Redesigning a minibinder against SCO2848

The target was the UPF0303 protein SCO2848 from Streptomyces coelicolor.

Here is its sequence: MSTAPTAPTVAELEEQERRLVFRRFTNDDAWALGSLLVELAREREAPVAIDIHRAGQQLFHAALPGSAPDNDAWIARKRRVVERYGSASYLVGSRFRAKGTTFEESSRLDPDAYAAHGGSFPVTVAGVGVVGAVTVSGLPQVEDHRLVVEALERFIGE

And here is the starting minibinder: SERLRRMLAFRLRHLRAFEQEQRERGPGAPIDPEDAFVIFLFVLEVLAGGDPAARAVARRVLRRNARQFRRKLRDPDLRRRLERALR

Every structure described here, and every gain, loss or tie, was computed rather than measured.

The first design carried the replacement P33F, in the binder's second helix. Its predicted binding resembled that of the starting sequence, our initial baseline. Neither could be placed reliably on the target, so there were no contacts to interpret, and Pro33 stayed.

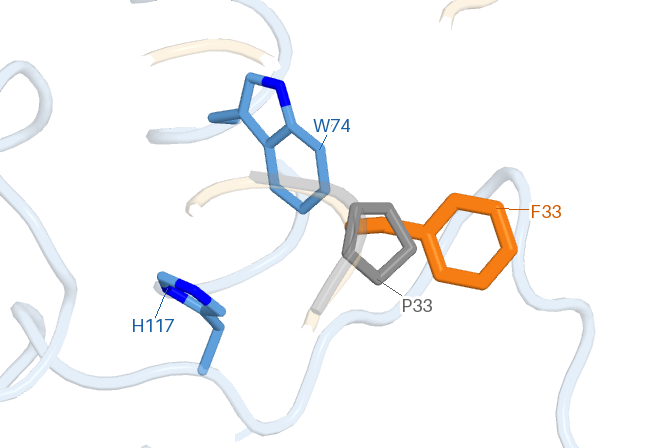
P33F is shown with the old side chain in gray, the new one in orange, and the target's Trp74 and His117 in blue. In every panel, a dashed line is a polar contact in that particular model; the discussion ignores those that don't recur across predictions.

The next design paired P33N with E34F in the same helix. One would expect it to bind more weakly than the baseline. It exchanged a rigid proline for an amide and an acid for an aromatic ring, but with the binding mode still uncertain, no contact explained the decline. Neither replacement was kept.

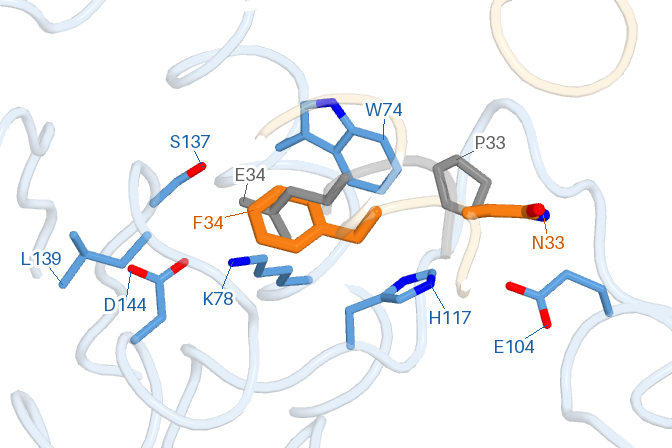
P33N and E34F are shown with target residues including Trp74, Lys78, Glu104 and His117.

The Q20R design put a positive charge in the first helix, and it was predicted to be neither stronger nor weaker. Its position on the target remained unresolved, and the baseline stood.

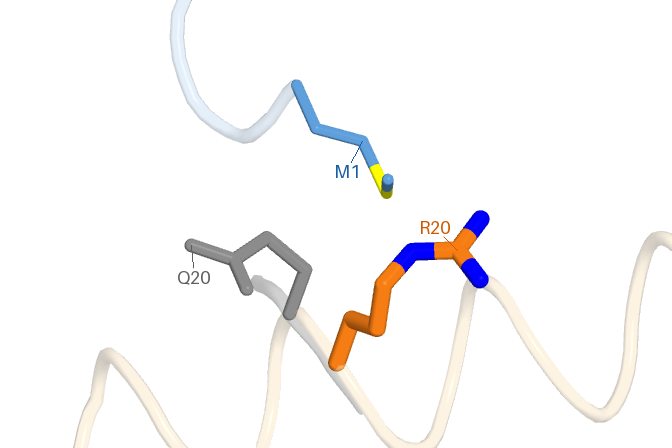
Q20R is shown with the target's Met1.

Then E34W and D35Y turned two neighboring acids in the second helix into large aromatics. Predicted binding trailed that of the baseline. Again there was no dependable structure to tell us why, and both were dropped.

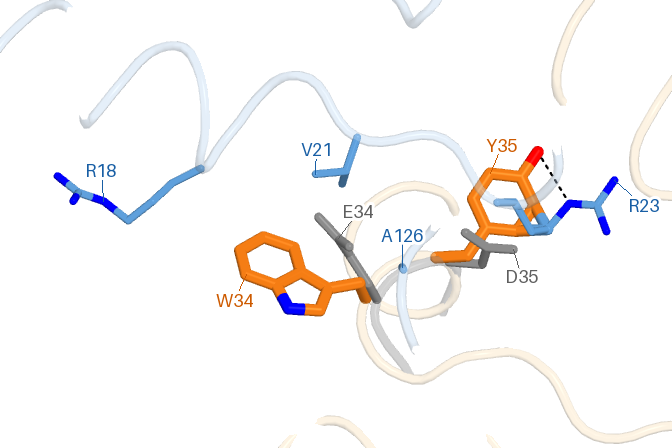
E34W and D35Y are shown with the target's Arg18, Val21, Arg23 and Ala126, with the old binder laid onto the new pose.

Farther along that helix came F37M and L41R. One would expect this design to bind far more tightly than the baseline. Where there had been no clear arrangement, the binder's Met37 now rested against the target's Trp74, and its Arg41 formed a hydrogen bond with the target's Asn71. A flexible methionine can mold itself to an aromatic ring, and arginine offers hydrogen bonds that leucine cannot. Either or both may have mattered, and the pair went forward as the new baseline.

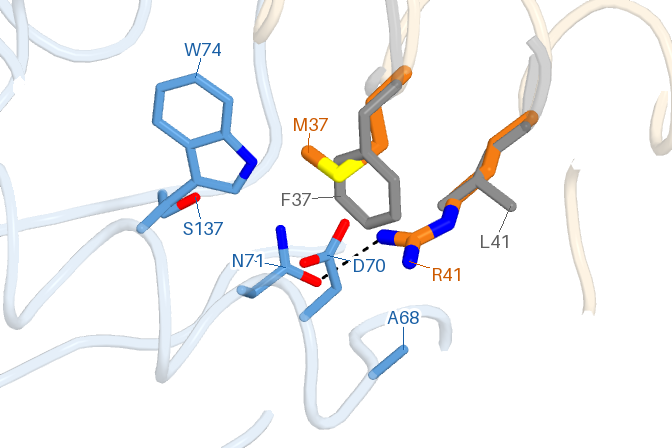
F37M and L41R are shown with target residues including Asp70, Asn71 and Trp74.

The M37Y design was built from that baseline, and it was predicted to be much the stronger binder. Like methionine, Tyr37 lay against the target's Trp74, but it also touched the target's Asp70 and formed a hydrogen bond with it. Tyrosine probably suited this spot because it offered both a ring and a hydroxyl where an aromatic residue lay near an acid. Contacts shifted elsewhere too, including a new salt bridge from the binder's Asp32 to the target's Arg97. Tyr37 was carried forward.

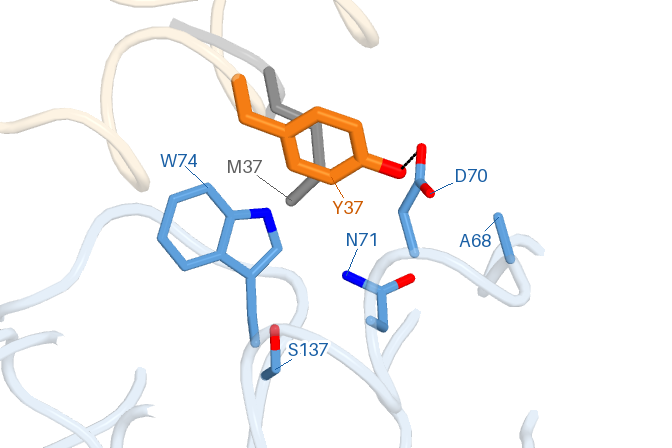
M37Y is shown with target residues including Asp70, Asn71 and Trp74.

Next came E34L, in the second helix, and its computed binding fell behind the baseline's. The binder's Glu34 had made a salt bridge with the target's Lys78 and a hydrogen bond with its Ser137, despite lying near the target's negatively charged Asp144. Leucine kept the packing against the target's Trp74, Lys78 and His117 and extended it to Pro140 and Gln141, but made neither polar bond. The extra packing apparently could not make up for that, so Glu34 stayed.

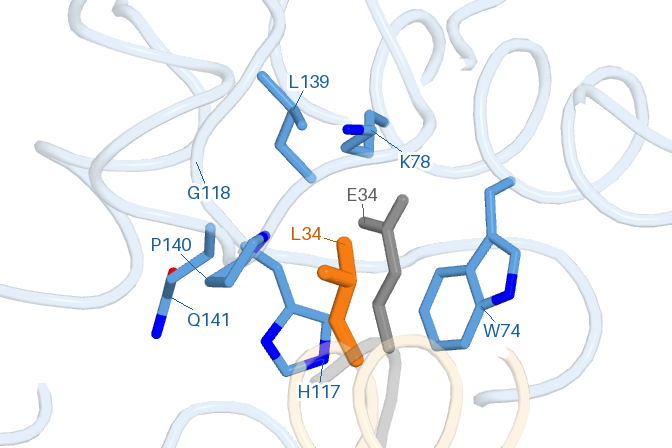
E34L is shown with target residues including Trp74, Lys78, His117 and Pro140.

Another design combined P33A in the second helix with D75N in a loop. One would expect weaker binding from it than from the baseline. The binder's Pro33 had touched the target's Trp74, Glu104 and His117, whereas alanine reached only Trp74. The binder's Asn75 gained a hydrogen bond to the target's Asp70, where aspartate had made no lasting contact. Losing proline's packing or rigidity may have outweighed that bond, but the two effects could not be separated, and neither replacement was kept.

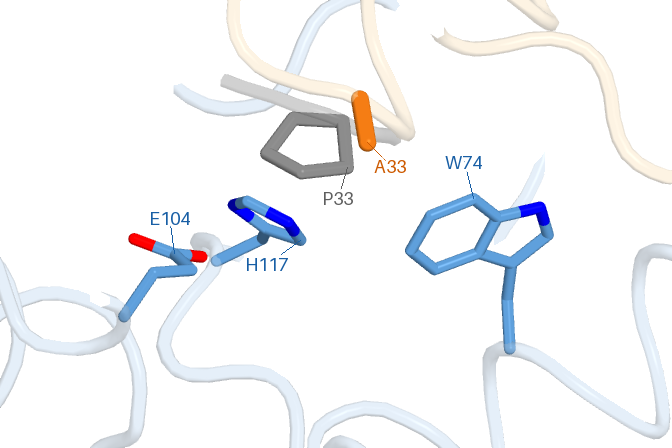
P33A is shown with the target's Trp74, Glu104 and His117.

The E34H design came from the same baseline and was predicted to be neither stronger nor weaker. Histidine kept glutamate's packing and formed hydrogen bonds with the target's Lys78 and Ser137, without a salt bridge. Set beside leucine, this suggested that position 34 needed hydrogen bonding more than it needed a negative charge. The baseline was unchanged.

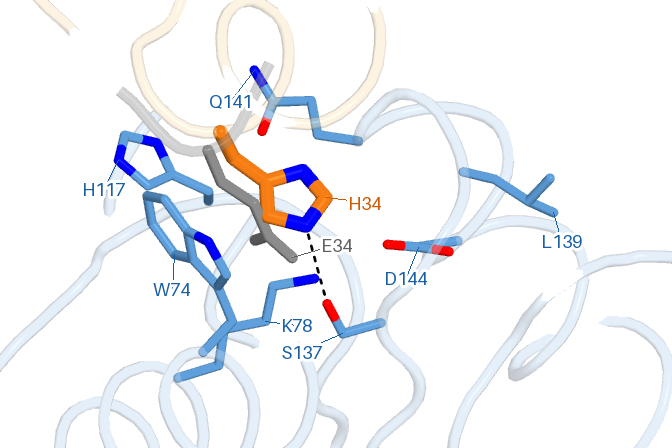
E34H is shown with target residues including Trp74, Lys78, His117 and Ser137.

Then F10I, in the first helix, was combined with E34N. Predicted binding surpassed that of the baseline. The binder's Phe10 had lain against the target's Ala46, Pro47 and Leu139, while the smaller isoleucine touched the target's Glu45 instead. The binder's Asn34 gave up the salt bridge, but formed hydrogen bonds with the target's Lys78 and the backbone of its Leu139, and brought no negative charge near its Asp144. Less bulk at one site or less repulsion at the other could have helped, and this design alone could not say which. Both entered the baseline.

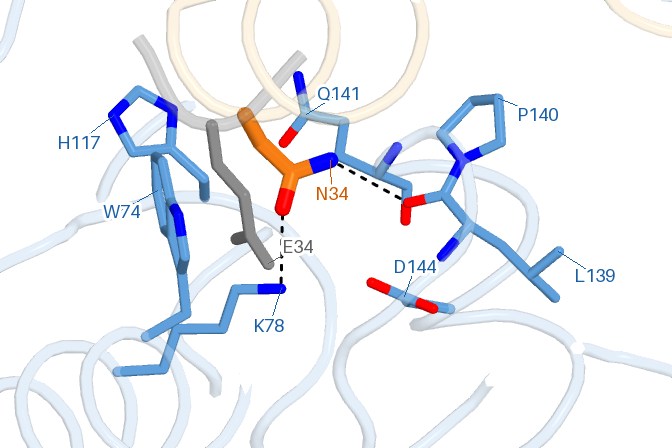
E34N is shown with target residues including Lys78, Leu139, Gln141 and Asp144.

The I39Y design, altered in the second helix, was predicted to be the slightly stronger binder. The binder's Ile39 had no consistent partner on the target, whereas tyrosine reached the target's Pro140. Aromatic rings often sit well against proline, which may explain the small gain. Tyr39 was kept.

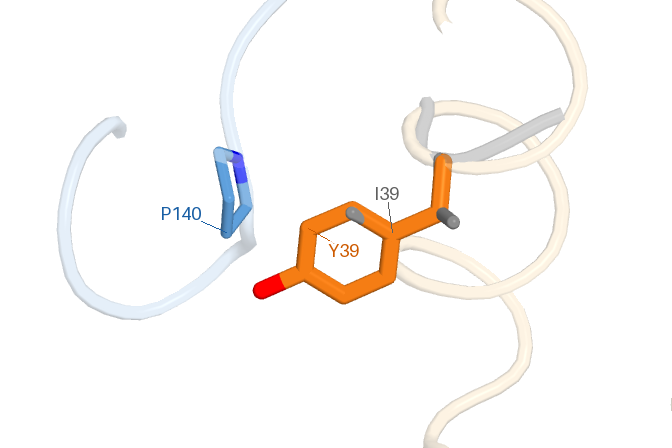
I39Y is shown with the target's Pro140.

Next, D32A, in the loop before the second helix, came with N34E. Computed binding resembled the baseline's. The binder's Asp32 had formed hydrogen bonds with the target's His117 and Gln141, while alanine merely touched His117. The restored Glu34 regained its bonds to the target's Lys78 and Ser137, along with its proximity to Asp144. The two effects might have been small or might have cancelled, and the baseline stayed.

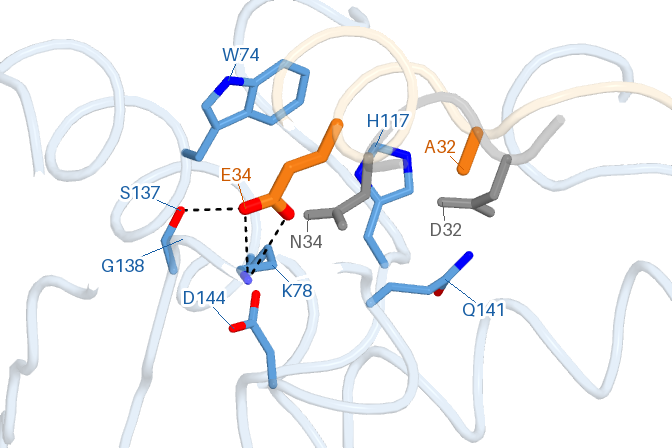
D32A and N34E are shown with target residues including Lys78, His117, Ser137 and Gln141.

What about N34E alone? One would expect it to bind about as tightly as the baseline. Glutamate traded asparagine's hydrogen bond to the target's Leu139 backbone for one to Ser137, and its attraction to the target's Lys78 was perhaps offset by repulsion from Asp144. Asn34 stayed, but the tie was informative. It suggested that the earlier paired gain owed more to F10I, and that removing the binder's Asp32 had cost little.

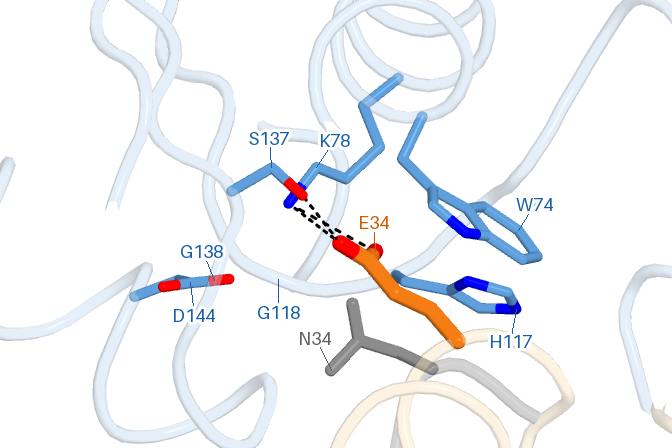
N34E is shown with target residues including Lys78, His117, Ser137 and Asp144.

The I10D design returned to the first helix, and it was predicted to be stronger than the baseline by a slight margin. Isoleucine had rested on the target's Glu45, while aspartate only grazed the target's Arg44 and Glu45, which hardly explained a gain. Elsewhere, however, the binder's Arg11 gained a hydrogen bond to the backbone of the target's Glu45, and the binder's His14 gained one to the target's Glu143. A small polar residue may have let the helix settle better beside this charged patch. Asp10 joined the baseline.

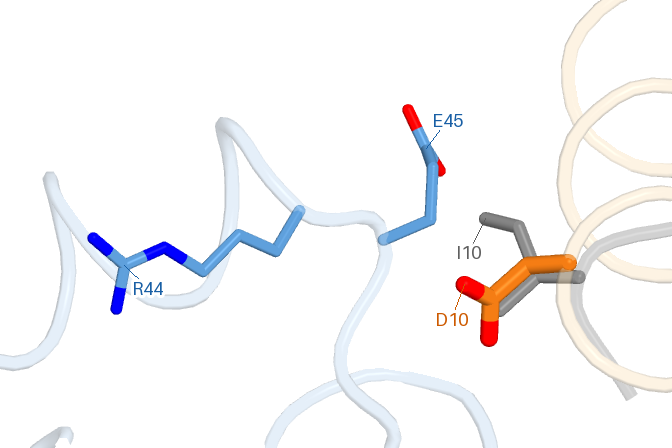
I10D is shown with the target's Arg44 and Glu45.

With D35Q, in the second helix, predicted binding trailed far behind the baseline's. The binder's Asp35 had sat against the target's Pro140 and formed a hydrogen bond with the backbone of its Gln141. Glutamine held neither contact, and the binder's Asp32 also lost its hydrogen bond to the target's His117. The short carboxylate probably met that backbone in a way the longer, neutral amide could not. Asp35 was retained.

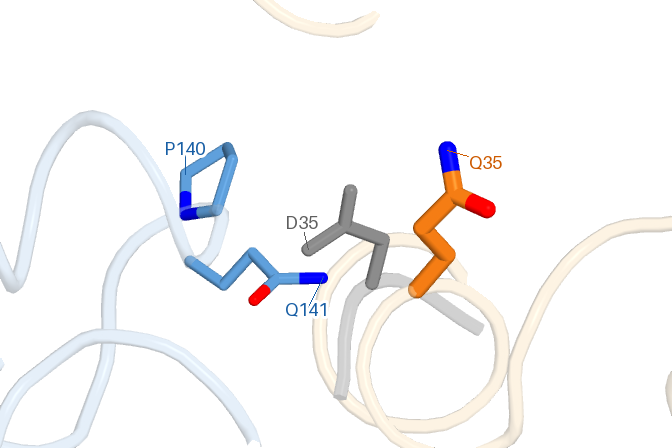
D35Q is shown with the target's Pro140 and Gln141.

Then Q20S in the first helix was paired with L78R in the fourth. One would expect this design to bind far more weakly than the baseline. The binder's Gln20 had only brushed the target's Ser2, and serine made no lasting contact. The binder's Leu78 had scarcely reached the target's Asp70, whereas arginine formed a salt bridge with it. Meanwhile contacts along the first helix shifted, with the binder's Met7 leaving the target's Pro65 and its His14 leaving the target's Pro140. The local contacts did not explain so large a loss. Removing leucine may have disturbed the binder's own packing, but neither replacement was tested alone, and both were dropped.

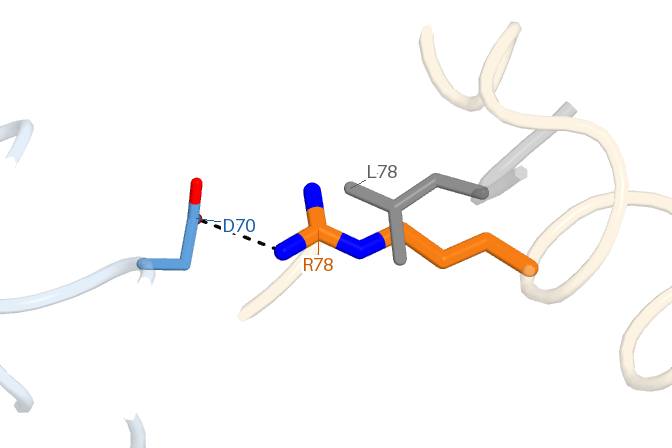
L78R is shown with the target's Asp70.

The best design overall was therefore the baseline reached with I10D. It differed from the start by F10D, E34N, F37Y, I39Y and L41R, and it was predicted to bind far better, with a well-defined interface.

Here is its sequence: SERLRRMLADRLRHLRAFEQEQRERGPGAPIDPNDAYVYFRFVLEVLAGGDPAARAVARRVLRRNARQFRRKLRDPDLRRRLERALR

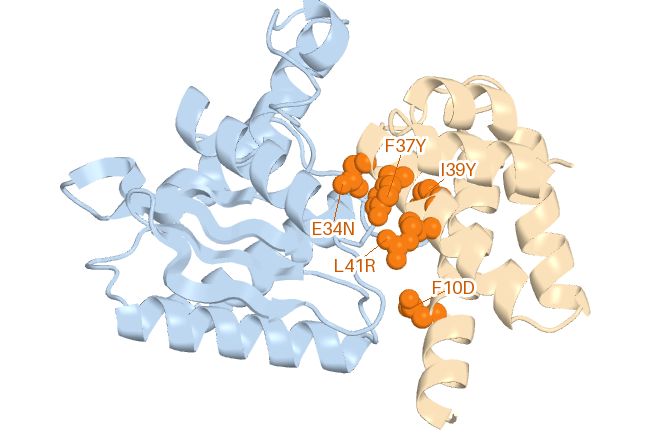
The whole final complex is shown with the target in pale blue, the binder in pale orange, and the side chains that differ from the start as orange spheres.

So what did this target want from a binder? The predictions favored an interface carried by the second helix. They favored tyrosine at position 37, serving the target's Trp74 and Asp70 together, and aspartate at 35, meeting the backbone of the target's Gln141. At 34 they favored a polar side chain able to bond with the target's Lys78, with glutamate, histidine and asparagine all serving. The binder's Val38 covered the target's Gly138 to Pro140, and tyrosine at 39 added a little against that proline. The binder's Arg41 ended up bonded to the backbone of the target's Gly66, although its own contribution was never isolated.

In the first helix, the predictions favored a small polar residue over a bulky hydrophobic one at position 10, with the binder's Arg6 and Arg11 engaging the target's Glu45 and its His14 engaging the target's Glu143. They argued against leucine at 34 and glutamine at 35 and, less certainly because the replacements came in pairs, against large hydrophobic rings at 34, tyrosine at 35, alanine at 33 and arginine at 78. A new hydrogen bond or salt bridge did not by itself ensure better predicted binding, so each is best weighed against what changes across the rest of the interface.